Student: The target is ribose 5-phosphate isomerase A from Halalkalibacter hemicellulosilyticus: MACSTLGLPTTTLLNARPDWSFDGADEVDPKKSLIKGRGGAMFAEKIVMKACTENYILVDQSKFVSRLGEKFPVPVEVDPRALHLVETELEGLDATEITLRMAVGKDGPVITEAGNLILDVHFDEIPVTYERDIKAIPGVIETGLFIGFPIEVLTT

The starting design is a 64-residue minibinder: SPVVVFYSSGDGGIVAAAIYRKDSSSKERKKLRPKVKELAKKLAKIKDPEDRLELIAEFAEEKR

In silico complex, binder last:
């Protein structure tokens, strides 16, 4: 992790209760819902943000969208055993394009720290229920939809 | 109480949290909130992820 490389003190949620977070986002809509997960760490990001009472989202003007999915697909982390099931279920949720994320500079797909795959999923519209609905599909580990979190957006 | 930084990603996405233990009083957290908000404003003006981490580290050292 870059923090340990720089000599920064680190801990886990087991040892500490976080109060505040600071992060970027790929998209921020007018209701302060987010798309995150281009770095492939959406599970850990969501745990941290859920645990915090205040989350600061630091973005430039390019990240503001009129609705989620306008510029970036929704990342979905998936257990490899469930890849085809999740693809089928996402089609049932009106996904318009589903792409297995491929590694850059290596052969094959991105593999998350937990050994999972990432699907990049395009939707024409993203109902607020989709964070719950997608996460309920067996084999989905986490989604890049961050809806209903207490955030303050700061423009870079 | 220690201030702890979480790092979420190695590819350029960074999650960082300033954490105070739960045993810190509500009054102590209230005192720190304006300083944390000032930190967030400074971080927003920094583009380089490593420079952001350095600023967070400085904050954590000051609050040890």
């Amino acid at each position: 992790m870059a923090c340990s490389t720089l000599g920064l003190p680190t801990t886990t949620l087991l040892n500490a209760r976080p109060d505040w977070s600071f992060d970027g986002a790929d998209e921020v809509d007018p209701k302060k819902s987010l798309i995150k997960g281009r770095g492939g760490a959406m599970f850990a990001e969501k745990i941290v943000m859920k645990a915090c009472t205040e989350n600061y989202i630091l973005v430039d003007q390019s990240k503001f969208v009129s609705r989620l999915g306008e510029k970036f697909p929704v990342p979905v982390e998936v257990d490899p055993r469930a890849l085809h099931l999740v693809e089928t279920e996402l089609e049932g949720l009106d996904a318009t394009e589903i792409t297995l994320r491929m590694a850059v500079g290596k052969d094959g797909p991105v593999i998350t720290e937990a050994g999972n795959l990432i699907l990049d999923v395009h939707f024409d519209e993203i109902p607020v229920t989709y964070e719950r609905d997608i996460k309920a599909i067996p084999g989905v580990i986490e989604t890049g939809l961050f809806i209903g979190f207490p955030i303050e957006v700061l423009t870079t | 109480s220690p201030v702890v930084v979480f790092y979420s990603s190695g590819d350029g996405g960074i999650v960082a949290a300033a954490i105070y233990r739960k045993d810190s009083s509500s009054k102590e957290r209230k005192k720190l909130r304006p300083k944390v908000k000032e930190l967030a404003k400074k971080l927003a003006k920094i583009k380089d992820p490593e420079d952001r981490l350095e600023l967070i580290a400085e904050f954590a050292e000051e609050k040890r």

Where do they meet?

Tutor: The binder's first helix covers the target's strand residues Trp20, Phe22 and Tyr56, with salt bridges to Glu54 and Glu152. Its second helix reaches the target's Leu8 and Leu58, and its strands touch the target's helical Thr12 and Glu45. Every structure and binding effect here is predicted by computation, not measured.

Student: What happens with Ser8 to Ile, Val15 to Ser and Ala16 to Met, in the binder's strands?

Tutor: This candidate is expected to help and becomes the incumbent. Positions 8 and 16 previously only grazed the target. Now Ile8 meets its Ala44 and Val48, and Met16 its Asp23, Glu45, Val48 and Met49. Ser15 replaces packing against the target's Glu45 with a hydrogen bond. Larger hydrophobic side chains plausibly fill empty space, though no edit is isolated.

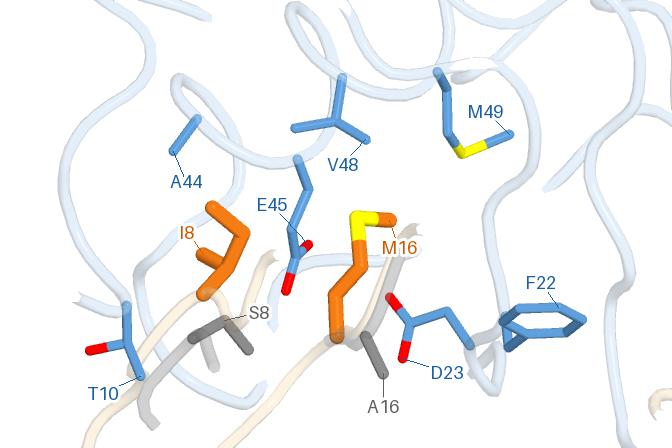
Ala16 to Met and Ser8 to Ile near the target's Ala44, Glu45, Val48 and Met49, with old side chains gray, new ones orange and target residues blue. In every panel, a dashed line is a polar contact in that particular model; some don't hold up in repeat predictions, and the text doesn't count them.

Student: And Phe6 to Asn, Ile14 to Leu and Ile19 to Leu, also in the strands?

Tutor: Predicted binding is about unchanged, so the incumbent stays. Asn6 trades the ring's contacts with the target's Leu8, Ala16 and Pro18 for Thr11. Position 14 makes no lasting contact either way. Leu19 keeps its backbone hydrogen bonds and packing on the target's Phe22, but loses packing on Trp20.

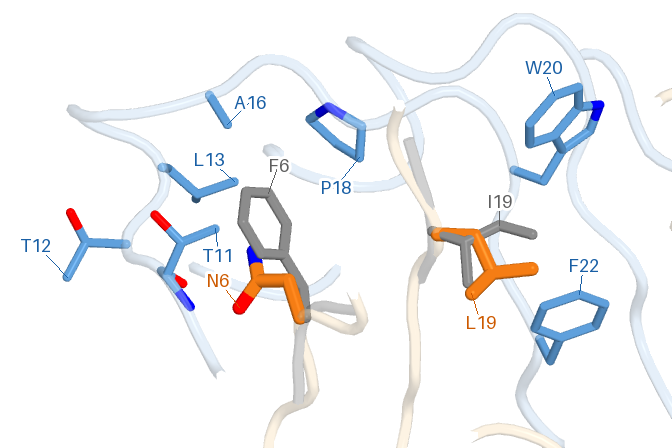
Ile19 to Leu and Phe6 to Asn beside the target's Thr11, Pro18, Trp20 and Phe22.

Student: What about Ala18 to Tyr and Tyr20 to Ala in the second strand, with Ala44 to Val in the first helix?

Tutor: The model finds this more likely to bind, and all three carry forward. Tyr18 extends from the target's Ser21 to Pro18 and Val48, while Ala20 gives up the target's Arg17 and Pro18, keeping Ala16. Val44 rests against the target's Leu58, Leu154 and Thr155, which alanine only brushed. Together they may cover hydrophobic surface better.

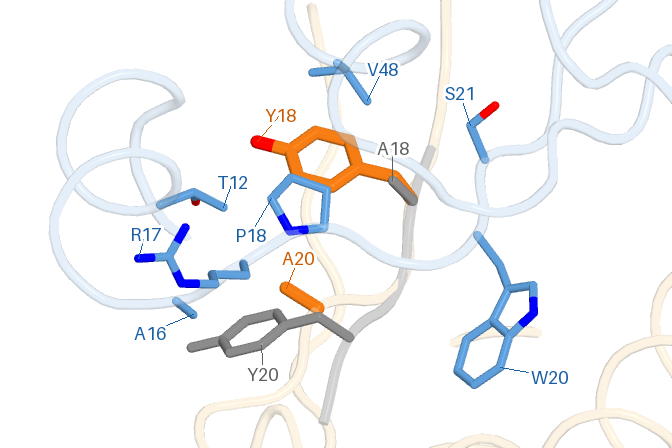
Ala18 to Tyr and Tyr20 to Ala with the target's Ala16, Pro18, Ser21 and Val48.

Student: In the helices, Leu39 to Trp, Lys41 to Asn and Leu53 to Lys?

Tutor: They are expected to hurt badly. Trp39 loses a faint contact with the target's Phe22, and position 41 still just grazes its Leu154. Lys53 leaves the target's Leu6, and the binder's Ile56 leaves Phe22. Lost hydrophobic packing is a plausible cause.

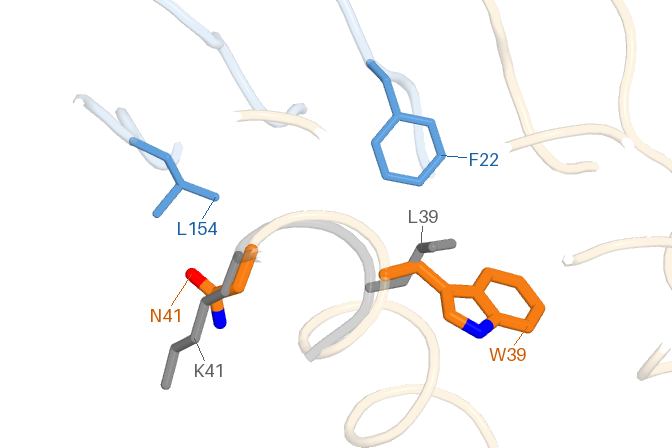
Lys41 to Asn and Leu39 to Trp near the target's Phe22 and Leu154.

Student: Staying there, Leu32 to Ala, Leu53 to Val and Glu61 to Leu?

Tutor: By the model, binding is far less likely. Ala32 still touches the target's Trp20, Val53 loses its Leu6, and position 61 moves from its Met1 to Leu8. The binder's Ile8 also loses the target's Val48. Shortening two leucines may loosen the fit.

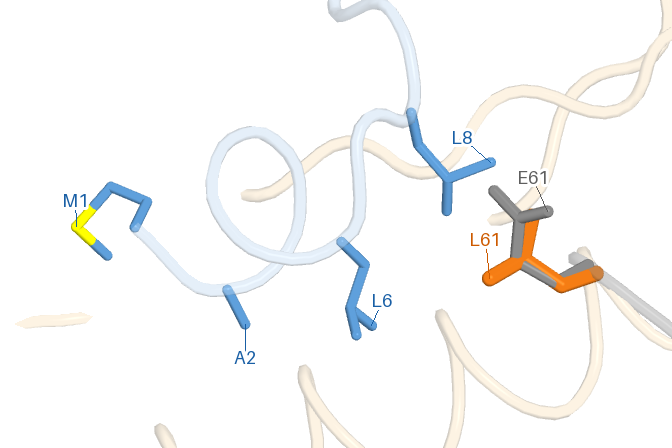
Glu61 to Leu near the target's Met1, Leu6 and Leu8.

Student: How do Phe6 to Glu and the first helix's Val36 to Leu fare?

Tutor: The pair is expected to hurt greatly. Glu6 puts a charge by the target's Thr11, where the ring lay on Thr12. Leu36 keeps the target's Trp20 but exchanges Phe22 for Tyr56, and the binder's Ala40 loses Phe22 too. Either edit could be responsible.

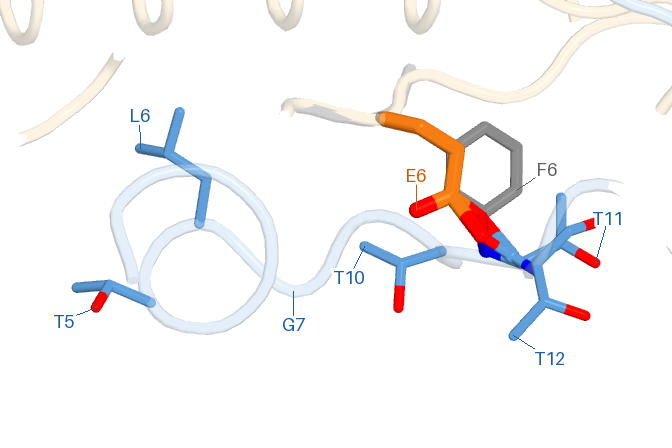
Phe6 to Glu beside the target's Thr11 and Thr12.

Student: And Ile19 to Leu alone?

Tutor: It is expected to help, and joins the incumbent. Leu19 retains backbone bonds to the target's Asp19 and Trp20 and packing on Phe22, while shedding packing on Trp20. Small gains elsewhere don't clearly explain the result. Earlier, its companion edits or different surroundings may have masked the benefit.

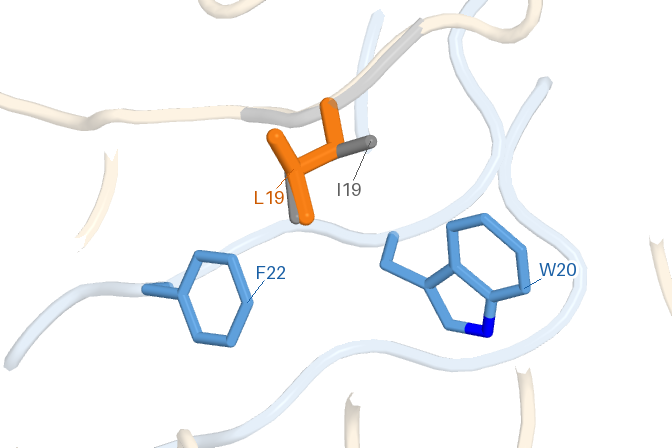
Ile19 to Leu with the target's Trp20 and Phe22.

Student: What does Val36 to Ser do?

Tutor: It makes the design much less likely to bind, by the model. Valine sat against the target's Trp20 and Phe22. Serine keeps Trp20 and hydrogen-bonds to Tyr56, but abandons Phe22. A hydroxyl apparently cannot replace a hydrophobic fit against those rings.

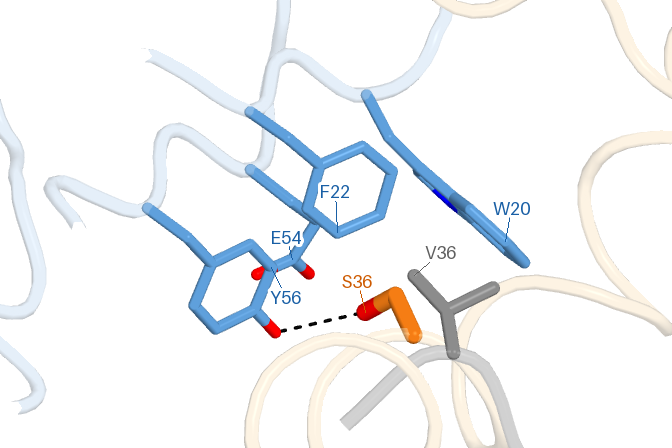
Val36 to Ser among the target's Trp20, Phe22 and Tyr56.

Student: Take Arg21 to Phe in the second strand, with Arg33 to His and Arg52 to Ile in the helices.

Tutor: These are expected to hurt severely. Salt bridges to the target's Asp19 and Glu54 vanish, although Phe21 and His33 reach its Trp20 and His33 hydrogen-bonds to its Tyr56. Ile52 loses the target's Leu58. Arginine offers both charge and reach, but the losses cannot be separated.

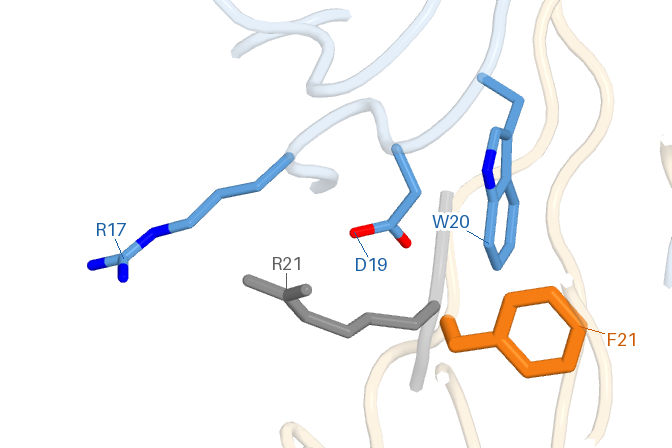
Arg21 to Phe near the target's Asp19 and Trp20.

Student: What of Tyr7 to Glu in the first strand, plus the helical Leu32 to Met and Ala57 to Leu?

Tutor: Binding is less likely, by the model. Position 7 shifts from the target's Thr10 to Cys3, and Met32 keeps its Trp20. Leu57 loses the target's Leu8, which alanine touched, so added bulk need not add packing.

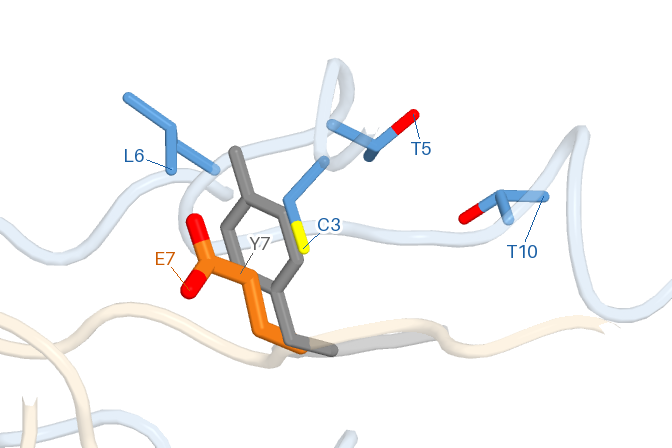
Tyr7 to Glu near the target's Cys3 and Thr10.

Student: Suppose we take Ala17 to Gln and Tyr18 to Pro, with Glu50 to Ser in the second helix?

Tutor: That is expected to hurt. The binder shifts, position 17 loses its backbone bond to the target's Phe22, and position 18 loses all its packing, including the target's Val48. Position 50 stays out of contact. Proline lacks a backbone NH and suits strands poorly, so it may disrupt the pairing.

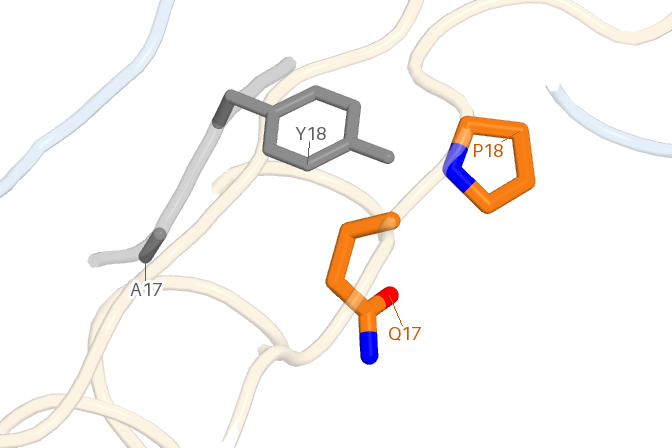
Tyr18 to Pro and Ala17 to Gln, with the old binder laid onto the new pose.

Student: Does Lys42 to Glu, in the first helix, matter?

Tutor: The model sees essentially no difference, and the incumbent stands. Neither side chain holds a contact with the target, probably why reversing the charge is tolerated.

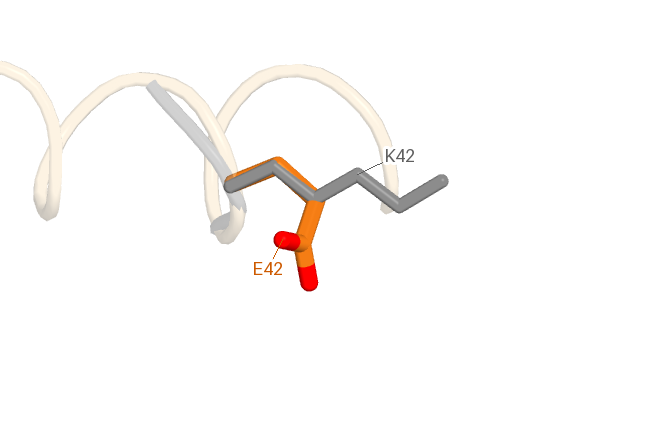
Lys42 to Glu, with no target residue close enough to draw.

Student: And Val36 to Ser with Glu50 to Met?

Tutor: This candidate is far less likely to bind, by the model. Position 50 remains away from the target, while Ser36 again exchanges its Phe22 for Tyr56. Serine's result alone suggests it accounts for the drop.

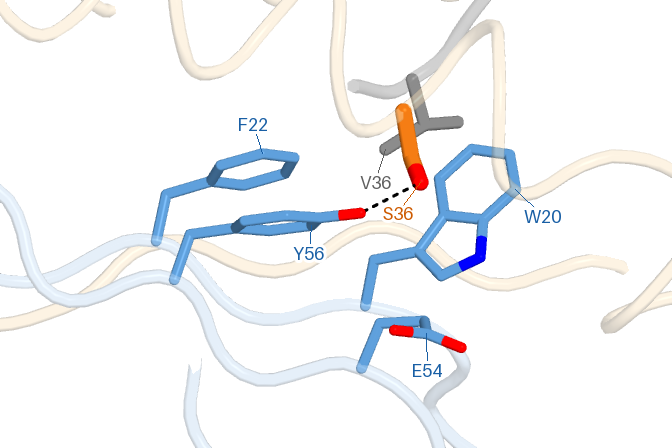
Val36 to Ser beside the target's Trp20, Phe22 and Tyr56.

Student: How about Leu43 to Phe, in the first helix?

Tutor: It is expected to hurt heavily. The ring keeps the target's Phe22 and adds Leu58, but the binder shifts. Its Ile8 loses the target's Ala44 and Glu45, and its Asp11 approaches the target's like-charged Asp23 and Glu45. The ring is probably too bulky.

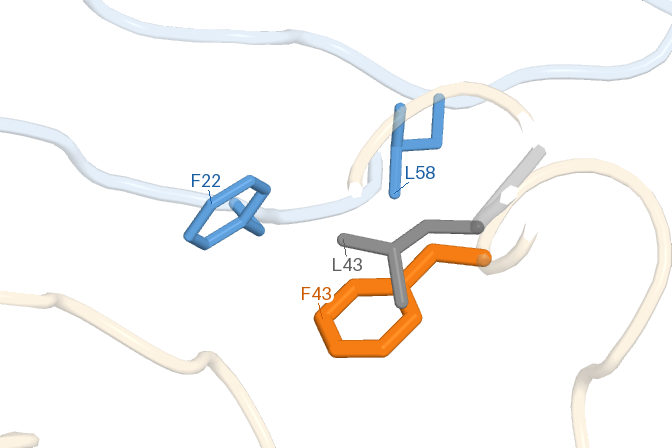
Leu43 to Phe with the target's Phe22 and Leu58.

Student: And Ala20 to Ser?

Tutor: Predicted binding hardly moves, so alanine stays. Packing on the target's Arg17 becomes a hydrogen bond to that residue's backbone, apparently an even trade.

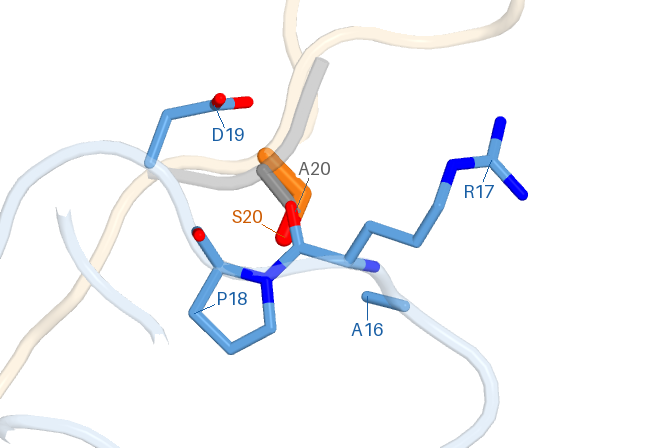
Ala20 to Ser near the target's Arg17.

Student: What follows from Val36 to Thr, Leu53 to Val and Glu54 to Lys, all helical?

Tutor: They are expected to hurt a great deal. Thr36, though shaped like valine, also leaves the target's Phe22 and hydrogen-bonds to its Tyr56. Val53 loses the target's Cys3 and Leu8, and Lys54 a glancing touch on its Leu6. Every replacement tried at 36 loses Phe22, suggesting both size and polarity matter.

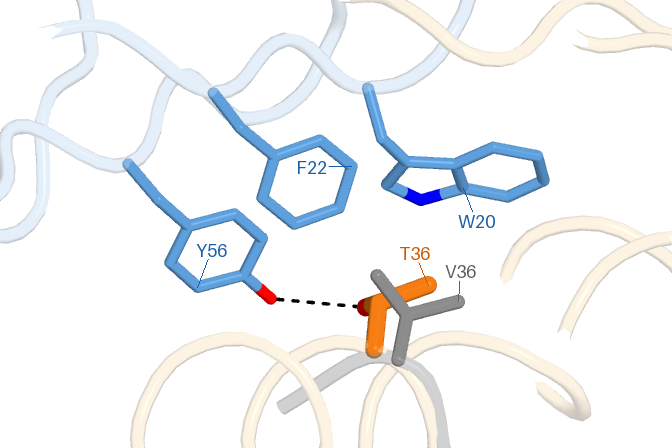
Val36 to Thr among the target's Trp20, Phe22 and Tyr56.

Student: And Leu32 to Gly, Glu54 to Ser and Ala57 to Gln?

Tutor: The model makes this less likely to bind. Gly32 loses the target's Trp20, Gln57 its Leu8, and Ser54 the faint Leu6 contact. Hydrophobic cover shrinks, and glycine may also destabilize the helix.

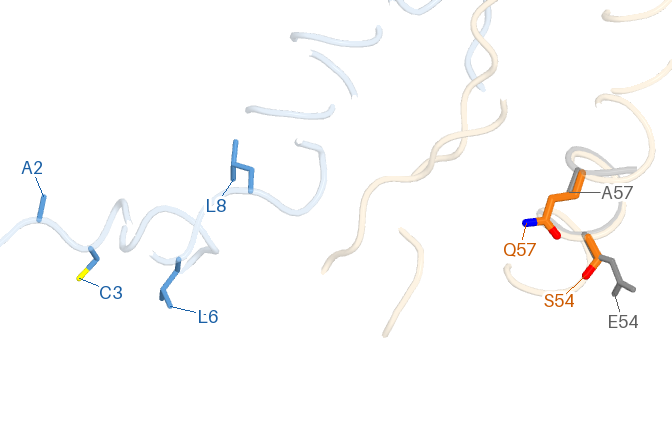
Ala57 to Gln and Glu54 to Ser near the target's Leu6 and Leu8.

Student: What about Asp11 to Ile, in the loop between strands, with Arg21 to Leu?

Tutor: The pair is expected to help and is kept. Ile11 preserves the backbone bond and packing with the target's Gly39 and adds Val110. Leu21 surrenders the salt bridge to the target's Asp19, but keeps its other contacts there and gains Trp20. That bridge seems dispensable, and hydrophobic packing may outweigh it.

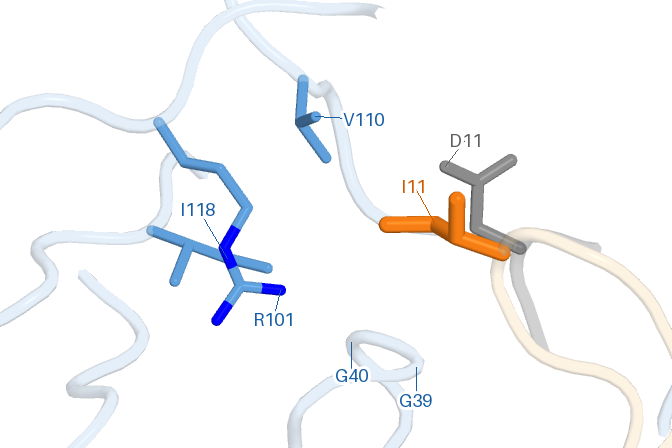
Asp11 to Ile near the target's Gly39 and Val110.

Student: Which design is best overall?

Tutor: That one, with a confidently predicted interface and far more likely to bind than the start, by the model: SPVVVFYISGIGGISMAYLALKDSSSKERKKLRPKVKELAKKLVKIKDPEDRLELIAEFAEEKR

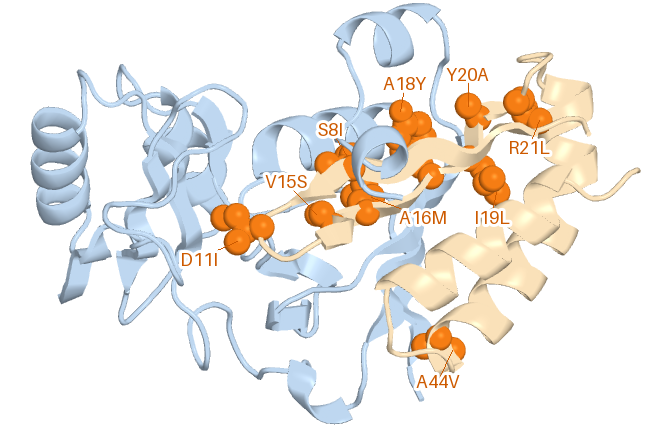
The final complex, with the target pale blue, the binder pale orange and side chains differing from the start as orange spheres.

Student: So what does this target want?

Tutor: The predictions favor a binder strand pairing through positions 17, 19 and 21 with the target's Asp19, Trp20 and Phe22, with leucine at 19. They favor compact, hydrophobic Val36 against the target's Trp20 and Phe22, and Leu43 beside Phe22.

Evidence from grouped edits supports Ile8, Met16 and Tyr18 around the target's Val48, Ser15 bonding to its Glu45, Val44 by its Leu58, Ile11 by its Val110 and Leu21 by its Trp20. It also suggests retaining the binder's Leu32, Leu53 and salt-bridging Arg33.

They disfavor polar residues at 36, an aromatic ring at 43 and probably proline in the pairing strand, even when such edits bring new contacts.